A binder for the TipAS antibiotic-recognition domain-containing protein of Actinomycetes has to cover a mostly helical surface rich in phenylalanine, tyrosine and tryptophan, with charged and polar groups scattered among the rings. The chemical problem is to shield those rings from water without crowding them or leaving a buried charge unpaired.

The target sequence: MSMFEPTAHHQDFNRRDEKYDEYRAGHELIAKNLADLLRAGKEISDPDVQFWIGKHYAFVCQFWTPNKVAYKSLALTYIMDPAFNATYEAFEPGLAKFIQTAINIWANANLE

The starting design, a 73-residue minibinder: GRPRLNLREAFRRAARGEDAEGEAPAPDDSGLVFRVRRDPEDPRRVVIEAFREAPDGTLSPLFTFREPAPPPQ

Predicted starting complex, target first:
């Protein structure tokens, strides 16, 4: 196995540089919009909710292209992982479950 | 440590029989780490193990799944 030097692709996801801050900001925008919809009393199947889940999937696709099972598994970590759960709950109480259930609907409608 | 790859490249390496690690942003200051290898039970698939990586480097298991291996190089 040859020695590998860092490249631009490797540096696209470095937790200490400006690119990572852009990824974090993009995710926070999605979470804030979904929190606003939850606060407004929208249902998980509402077209606006499903639109923002689509934006969430597109954000994930910058890194990998989950199939239906993989995306639902990722969403479940928002319930089961205490750190991920707390992050979403800080935007709005109930947001982690709101996103997780909305992803289940979106994944069934859009993924294999 | 070995540099981490984007997951698409990690998937291709696993399809060639090379274990690989990829990473992605997490919802918090931690990160997602994916260990990818060829499925020993079905060489047409790769096995993906997902972990949350704490700031201290500790990996906590999240889930495991399988996908069809991408075409070889």
């Amino acid at each position: 196995m040859s020695m590998f030097e860092p490249t631009a692709h490797h540096q696209d996801f470095n937790r200490r540089d400006e690119k990572y801050d852009e990824y974090r900001a993009g995710h926070e925008l999605i979470a804030k919009n979904l929190a606003d919809l939850l606060r407004a009393g929208k249902e998980i199947s509402d077209p606006d909710v499903q639109f923002w889940i689509g934006k969430h999937y597109a954000f994930v696709c910058q890194f990998w292209t989950p199939n239906k099972v993989a995306y639902k598994s990722l969403a479940l970590t928002y319930i089961m992982d205490p750190a991920f759960n707390a992050t979403y709950e800080a935007f709005e109480p109930g947001l982690a479950k709101f996103i997780q259930t909305a992803i289940n609907i979106w994944a069934n409608a859009n993924l294999e | 440590g070995r540099p981490r790859l984007n997951l698409r490249e990690a998937f291709r390496r696993a399809a060639r029989g090379e274990d690989a690690e990829g990473e992605a942003p997490a919802p918090d200051d931690s990160g997602l780490v994916f260990r990818v290898r060829r499925d020993p039970e079905d060489p047409r698939r790769v096995v993906i193990e997902a972990f949350r990586e704490a700031p201290d480097g500790t990996l906590s298991p999240l889930f495991t799944f399988r996908e069809p291996a991408p075409p070889p190089q």

All structures and outcomes here are computed predictions, and none has been tested by experiment. Each mutant is made from the best design so far, the incumbent, and compared with it.

## Mutant 1: Ala26Glu and Leu62Phe

Binder Ala26, in the first strand, rests on target Phe84. Binder Leu62, in the fourth, meets the same ring along with target Thr77 and Asp81. Replacing both is computed to be very unfavorable.

The mutant has no reliable pose. A charge beside Phe84 could be costly, as could a bulkier ring, but the two effects cannot be separated.

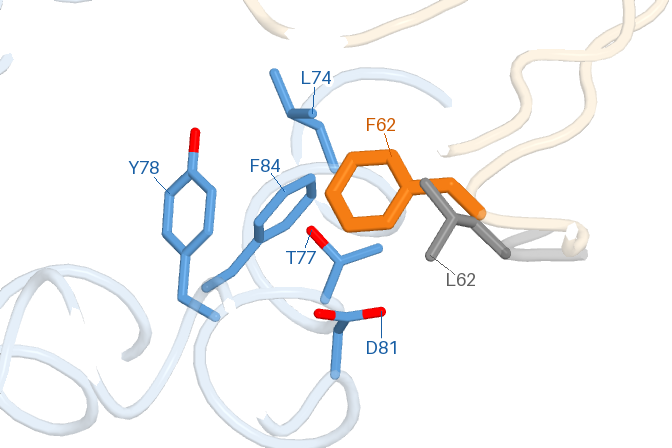
Leu62Phe is laid onto the incumbent's pose, with the old side chain gray, the new one orange, and target residues including Thr77, Asp81 and Phe84 blue. These views use one predicted model apiece and draw its polar contacts as dashes; the text follows the consensus of the predictions, so the two can differ.

## Mutant 2: Asp28Ser and Glu67Ile

The binder's loop residue Asp28 lies against target Phe84 and Thr87, and its backbone hydrogen-bonds to target Tyr20. Glu67, in the binder's fourth strand, only grazes the target around Trp64 and Ala70. Predicted affinity decreases sharply.

No placement is dependable. Each replacement removes a negative charge, and serine also shortens a packed side chain, so either might be responsible.

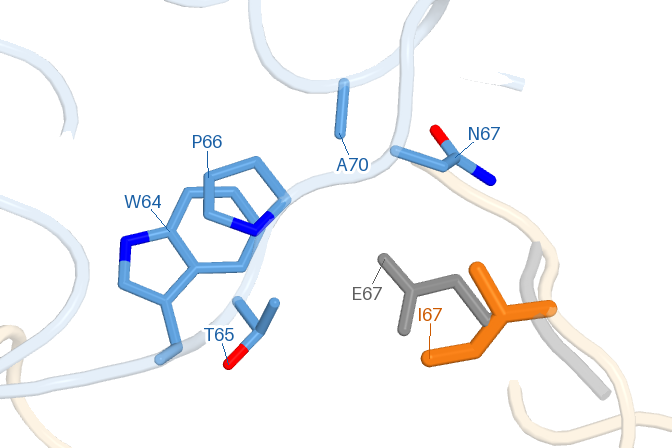
Glu67Ile is overlaid on the incumbent's pose near target Trp64, Asn67 and Ala70.

## Mutant 3: Ser30Met

Ser30, in the binder's second strand, makes only glancing contact with target Tyr20 and Phe84. Methionine here is computed to be strongly unfavorable.

The pose becomes uncertain, and serine's sparse contacts do not explain why. A long side chain may disturb the neighboring loop.

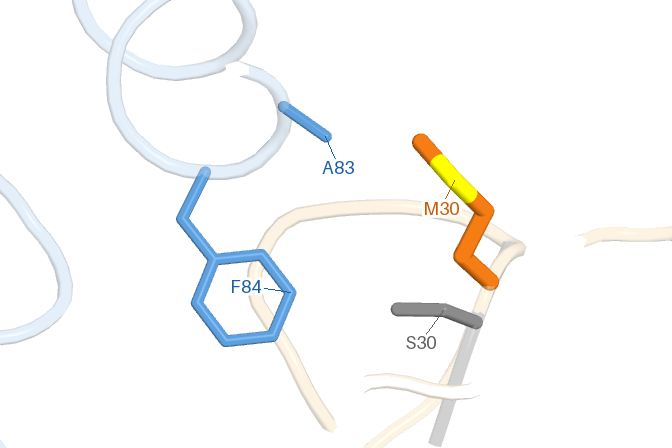
Ser30Met appears with target Ala83 and Phe84.

## Mutant 4: Phe11Ser and Asp28Glu

Phe11, in the binder's helix, brushes target Trp64, while binder Asp28 sits against target Phe84 and Thr87. Shrinking the first and lengthening the second brings a large decrease in predicted affinity.

No trustworthy complex emerges. Serine may weaken the helix, or glutamate may fit the loop poorly.

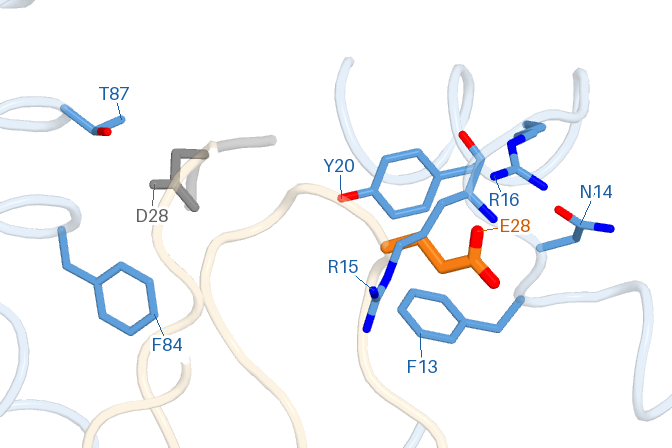
Asp28Glu is set on the incumbent's pose among target residues including Tyr20, Phe84 and Thr87.

## Mutant 5: Pro25Phe and Pro27Thr

Binder Pro25, in the first strand, nestles among target Phe13, Tyr20, Tyr23 and Phe63. Pro27, in the following loop, meets target Tyr78, Phe84, Thr87 and Tyr88. The pair of replacements is computed to be highly unfavorable.

The binder cannot be placed with confidence. Proline stiffens the backbone and offers a compact ring that stacks well on aromatics, and losing either property could matter.

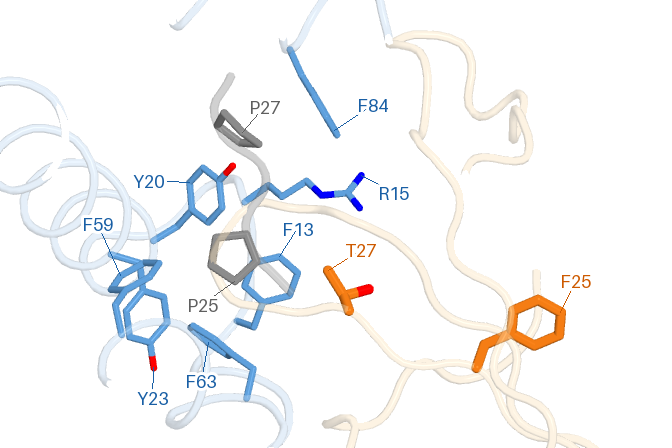
Pro25Phe and Pro27Thr are superimposed on the incumbent's pose with target Phe13, Tyr20, Phe63 and Phe84.

## Mutant 6: Leu7Met and Pro27Asn

Leu7, in the binder's helix, leans on target Trp64, and binder Pro27 occupies the aromatic patch around target Tyr78. With both replaced, predicted affinity decreases steeply.

The new contacts are too uncertain to read. Methionine stays hydrophobic, which makes polar asparagine the likelier culprit, though neither is tested alone.

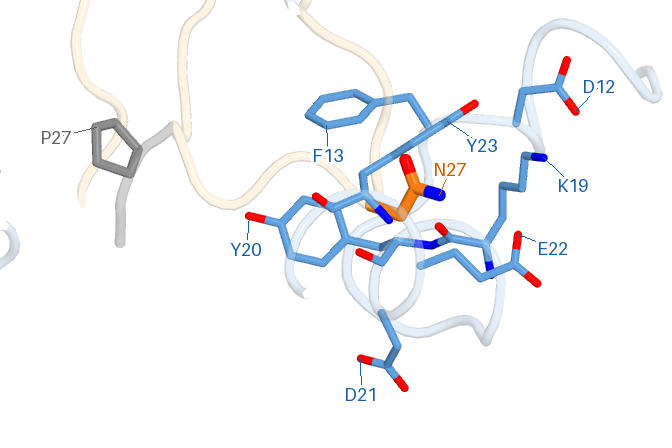
Pro27Asn is laid onto the incumbent's pose, with target Phe13, Tyr20 and Tyr23 drawn.

## Mutant 7: Phe11Met and Phe65Leu

Binder Phe11 lightly touches target Trp64, and Phe65, in the binder's fourth strand, presses on target Trp64 and Ala70. Exchanging both rings for aliphatic side chains is computed to be favorable, and both replacements carry forward.

Met11 still just skims Trp64, while Leu65 keeps only the Ala70 contact. Binder Arg8 gains a backbone-to-backbone hydrogen bond with target Phe63. Less bulk around Trp64 may let the helix settle closer, but neither replacement can take sole credit.

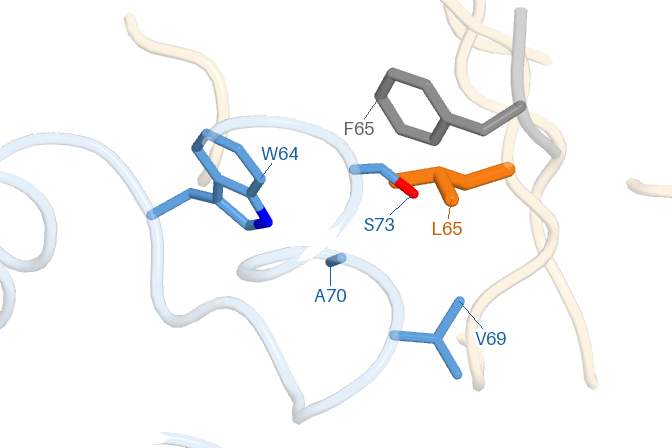
Phe65Leu is shown beside target Trp64, Val69, Ala70 and Ser73.

## Mutant 8: Asp28Glu

In the new incumbent, binder Asp28 still lies on target Phe84 and Thr87. Glutamate keeps the charge and adds one methylene. Predicted affinity decreases greatly.

There is no convincing pose. Because this replacement stands alone, it suggests that the loop depends on aspartate's length or geometry, and that negative charge is not enough.

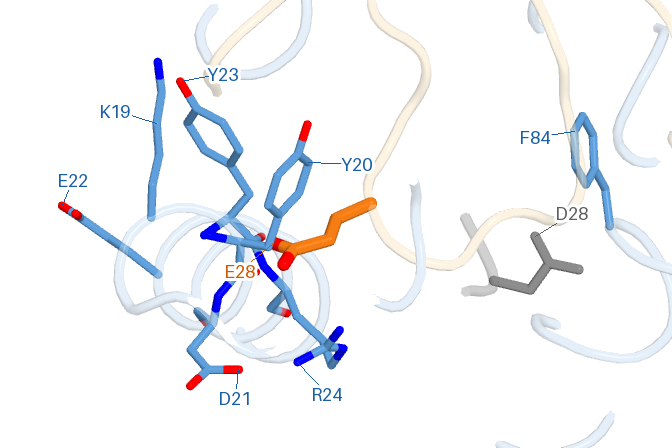
Asp28Glu is overlaid on the incumbent's pose with target Tyr20, Arg24 and Phe84.

## Mutant 9: Gly1Gln and Ala26Leu

The binder's terminal Gly1 has no lasting target contact, whereas its Ala26 touches target Phe84. The computed effect of enlarging both is very unfavorable.

Gln1 remains free and Leu26 still reaches Phe84, but the pose shifts. Binder Pro27 trades target Tyr78 and Phe84 for His27 and Thr87, and binder Asp28 also loses Phe84. Leucine plausibly pries the loop away from these rings.

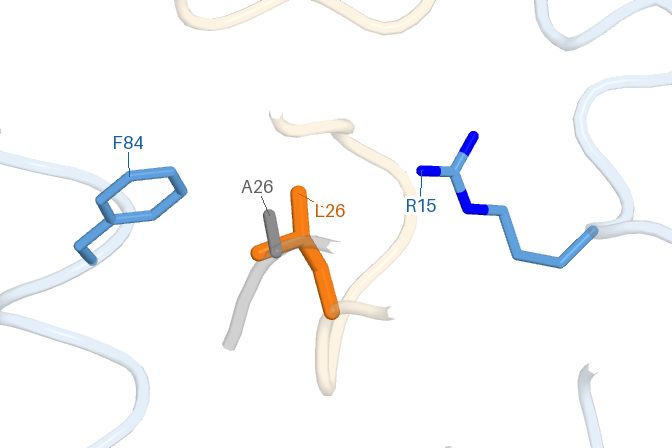
Ala26Leu is drawn with target Arg15 and Phe84.

## Mutant 10: Glu67Leu and Pro68Tyr

Both residues belong to the binder's fourth strand and skim target Asn67, with Glu67 also near target Ala70. A large decrease in predicted affinity follows their replacement.

The mutant finds no reliable placement. Such faint original contacts do not account for the loss, which might arise within the binder's own fold.

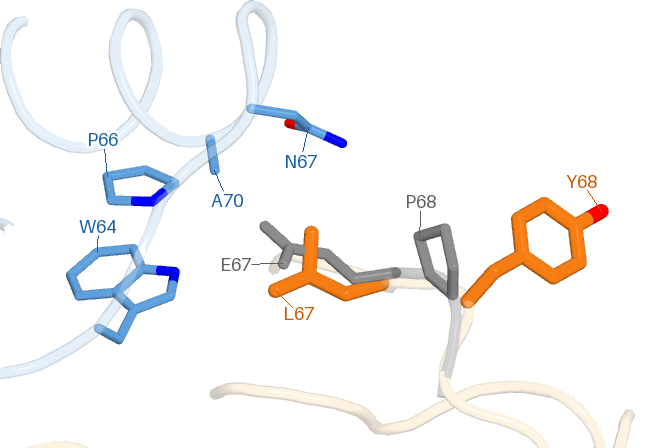
Glu67Leu and Pro68Tyr are set on the incumbent's pose near target Trp64, Pro66, Asn67 and Ala70.

## Mutant 11: Asp28Glu and Asp29Ala

Binder Asp28 contacts target Phe84 and Thr87, and its second-strand neighbor Asp29 forms a salt bridge with target Arg24. This combination is computed to be strongly unfavorable.

In a shifted pose, Glu28 lies against target Tyr78 and Phe84, and Ala29 hardly reaches Thr87. Losing the salt bridge probably hurts, but Asp28Glu is already damaging by itself.

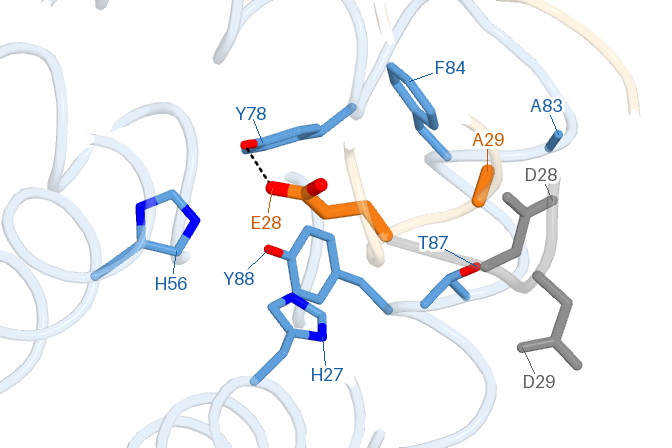
Asp28Glu and Asp29Ala appear among target residues including Tyr78, Phe84 and Thr87.

## Mutant 12: Phe34Tyr and Glu53Asp

Phe34, in the binder's second strand, rests on target Trp64. Glu53, in its third, has no persistent partner in the incumbent. Predicted affinity decreases substantially.

With the pose unresolved, the cause is unclear. Tyrosine might bury an unpaired hydroxyl, and aspartate generally suits strands less well than glutamate.

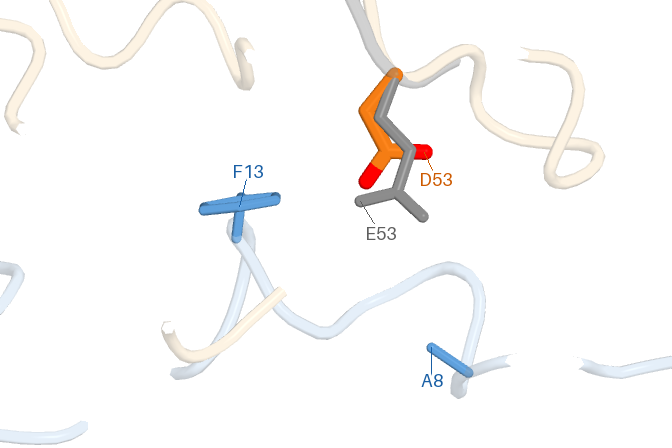
Glu53Asp is superimposed on the incumbent's pose with target Ala8 and Phe13.

## Mutant 13: Pro27Asp

The incumbent's Pro27 is cradled by target Tyr78, Phe84 and Tyr88. Aspartate in its place is computed to be highly unfavorable.

Again no dependable pose results. Threonine, asparagine and aspartate are all more polar and flexible than proline, so a need for a rigid, nonpolar residue would fit every mutant at this position.

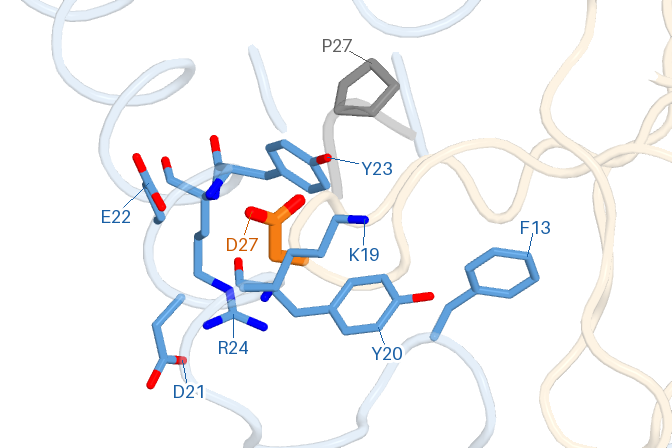
Pro27Asp is laid onto the incumbent's pose, with target Phe13, Tyr20, Tyr23 and Arg24 drawn.

## Mutant 14: Gly31Val

Gly31, in the binder's second strand, makes no sustained contact with the target. With valine there, predicted affinity increases, and this mutant becomes the incumbent.

Val31 settles against target Tyr20 as the pose shifts. Binder Arg4 gains a hydrogen bond to the backbone of target Gln62, and binder Leu5 meets target Trp64. Binder Arg8 gives up Trp64 and its hydrogen bonds to target Cys61 and Phe63. Valine probably helps by adding nonpolar surface and by favoring a strand conformation.

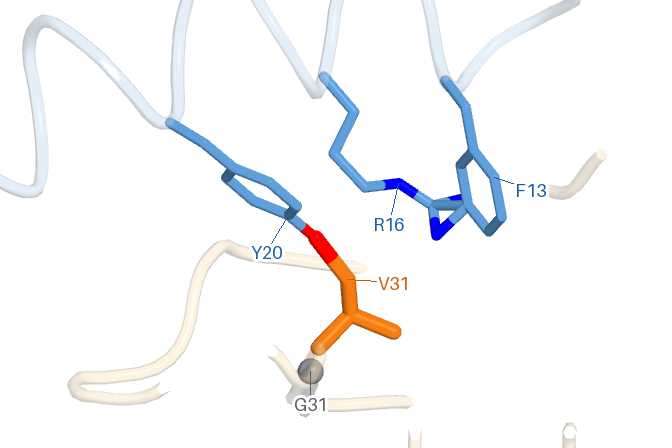
Gly31Val is shown with target Phe13, Arg16 and Tyr20.

## Mutant 15: Glu23Tyr and Leu62Glu

Glu23, in the binder's first strand, now forms a salt bridge with target Arg16, while binder Leu62 touches target Thr77, Asp81 and Phe84. Together the replacements are computed to be favorable, and both are kept.

Binder Tyr23 lies on target His9. Glu62 retains Asp81 and Phe84, despite bringing like charges together. The pose moves again: binder Arg4 switches its hydrogen bond to the backbone of target Cys61 and rests on Gln62 and Thr65, while binder Pro25 loses target Tyr20 and Tyr23. The new packing may outweigh the repulsion, so glutamate itself is not necessarily helpful.

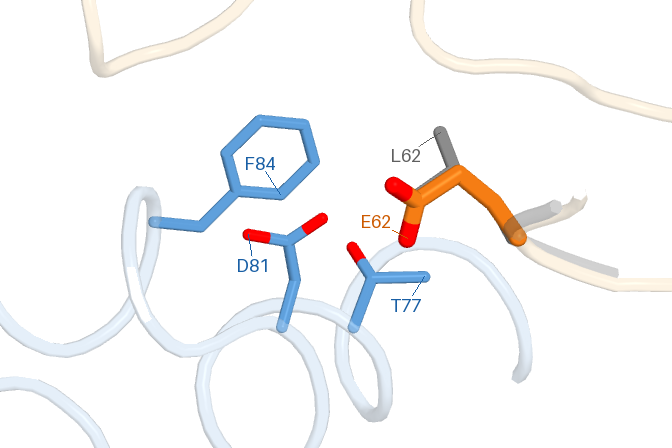
Leu62Glu is drawn beside target Thr77, Asp81 and Phe84.

## Mutant 16: Asn6Ile

Asn6, in the loop before the binder's helix, only brushes target Thr65. Predicted affinity is essentially unchanged, and the incumbent stays.

In a shifted pose, Ile6 contacts target Gln11 and Phe63 and forms a backbone hydrogen bond with Gln11. Binder Arg4 moves to target Phe13, and binder Arg8 takes over its bond to target Cys61. The gains and losses appear to cancel.

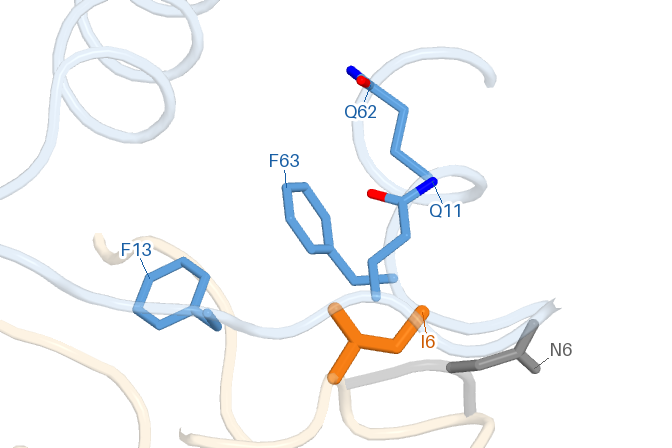
Asn6Ile is shown with the old binder laid onto the new pose, near target Gln11, Phe13, Gln62 and Phe63.

## What the predictions favor

The best design is mutant 15, which carries Phe11Met, Glu23Tyr, Gly31Val, Leu62Glu and Phe65Leu. Its predicted affinity is far above that of the start, and its interface is modelled with confidence.

Its sequence: GRPRLNLREAMRRAARGEDAEGYAPAPDDSVLVFRVRRDPEDPRRVVIEAFREAPDGTLSPEFTLREPAPPPQ

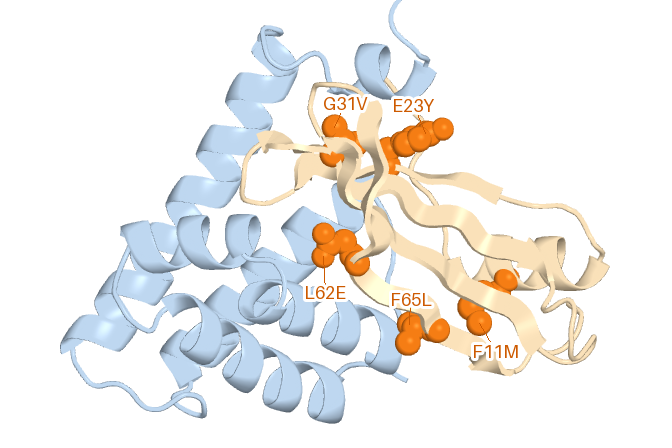
The whole final complex has the target pale blue, the binder pale orange, and side chains that differ from the start as orange spheres.

The predictions favor compact side chains against this target's aromatic rings. The binder's central stretch sets Pro25 on target Phe13 and Phe63, a small Ala26 on target Phe84, and a rigid Pro27 among target Tyr78, Phe84 and Tyr88. Next come a short Asp28, an Asp29 paired with target Arg24, and a nonpolar Val31, which ends up on target Phe13. Single replacements support proline at binder position 27, aspartate at 28, serine at 30 and valine at 31, while the other preferences are less certain.

Around target Trp64, the favored arrangement uses hydrophobic binder Leu5 and Phe34, with binder Leu65 on nearby target Val69, Ala70 and Ser73. Binder Arg4 and Leu5 add hydrogen bonds to the target backbone. The binder's aliphatic residues at 11 and 65 are supported only as a pair, as are its Tyr23 and Glu62.

The predictions disfavor polar replacements for binder Pro27, extra length at 28 or 30, and probably bulk at 25 or 26. Added hydrophobic surface fares best at position 31, where a modest side chain can reach an aromatic ring while the prolines keep aromatic partners of their own.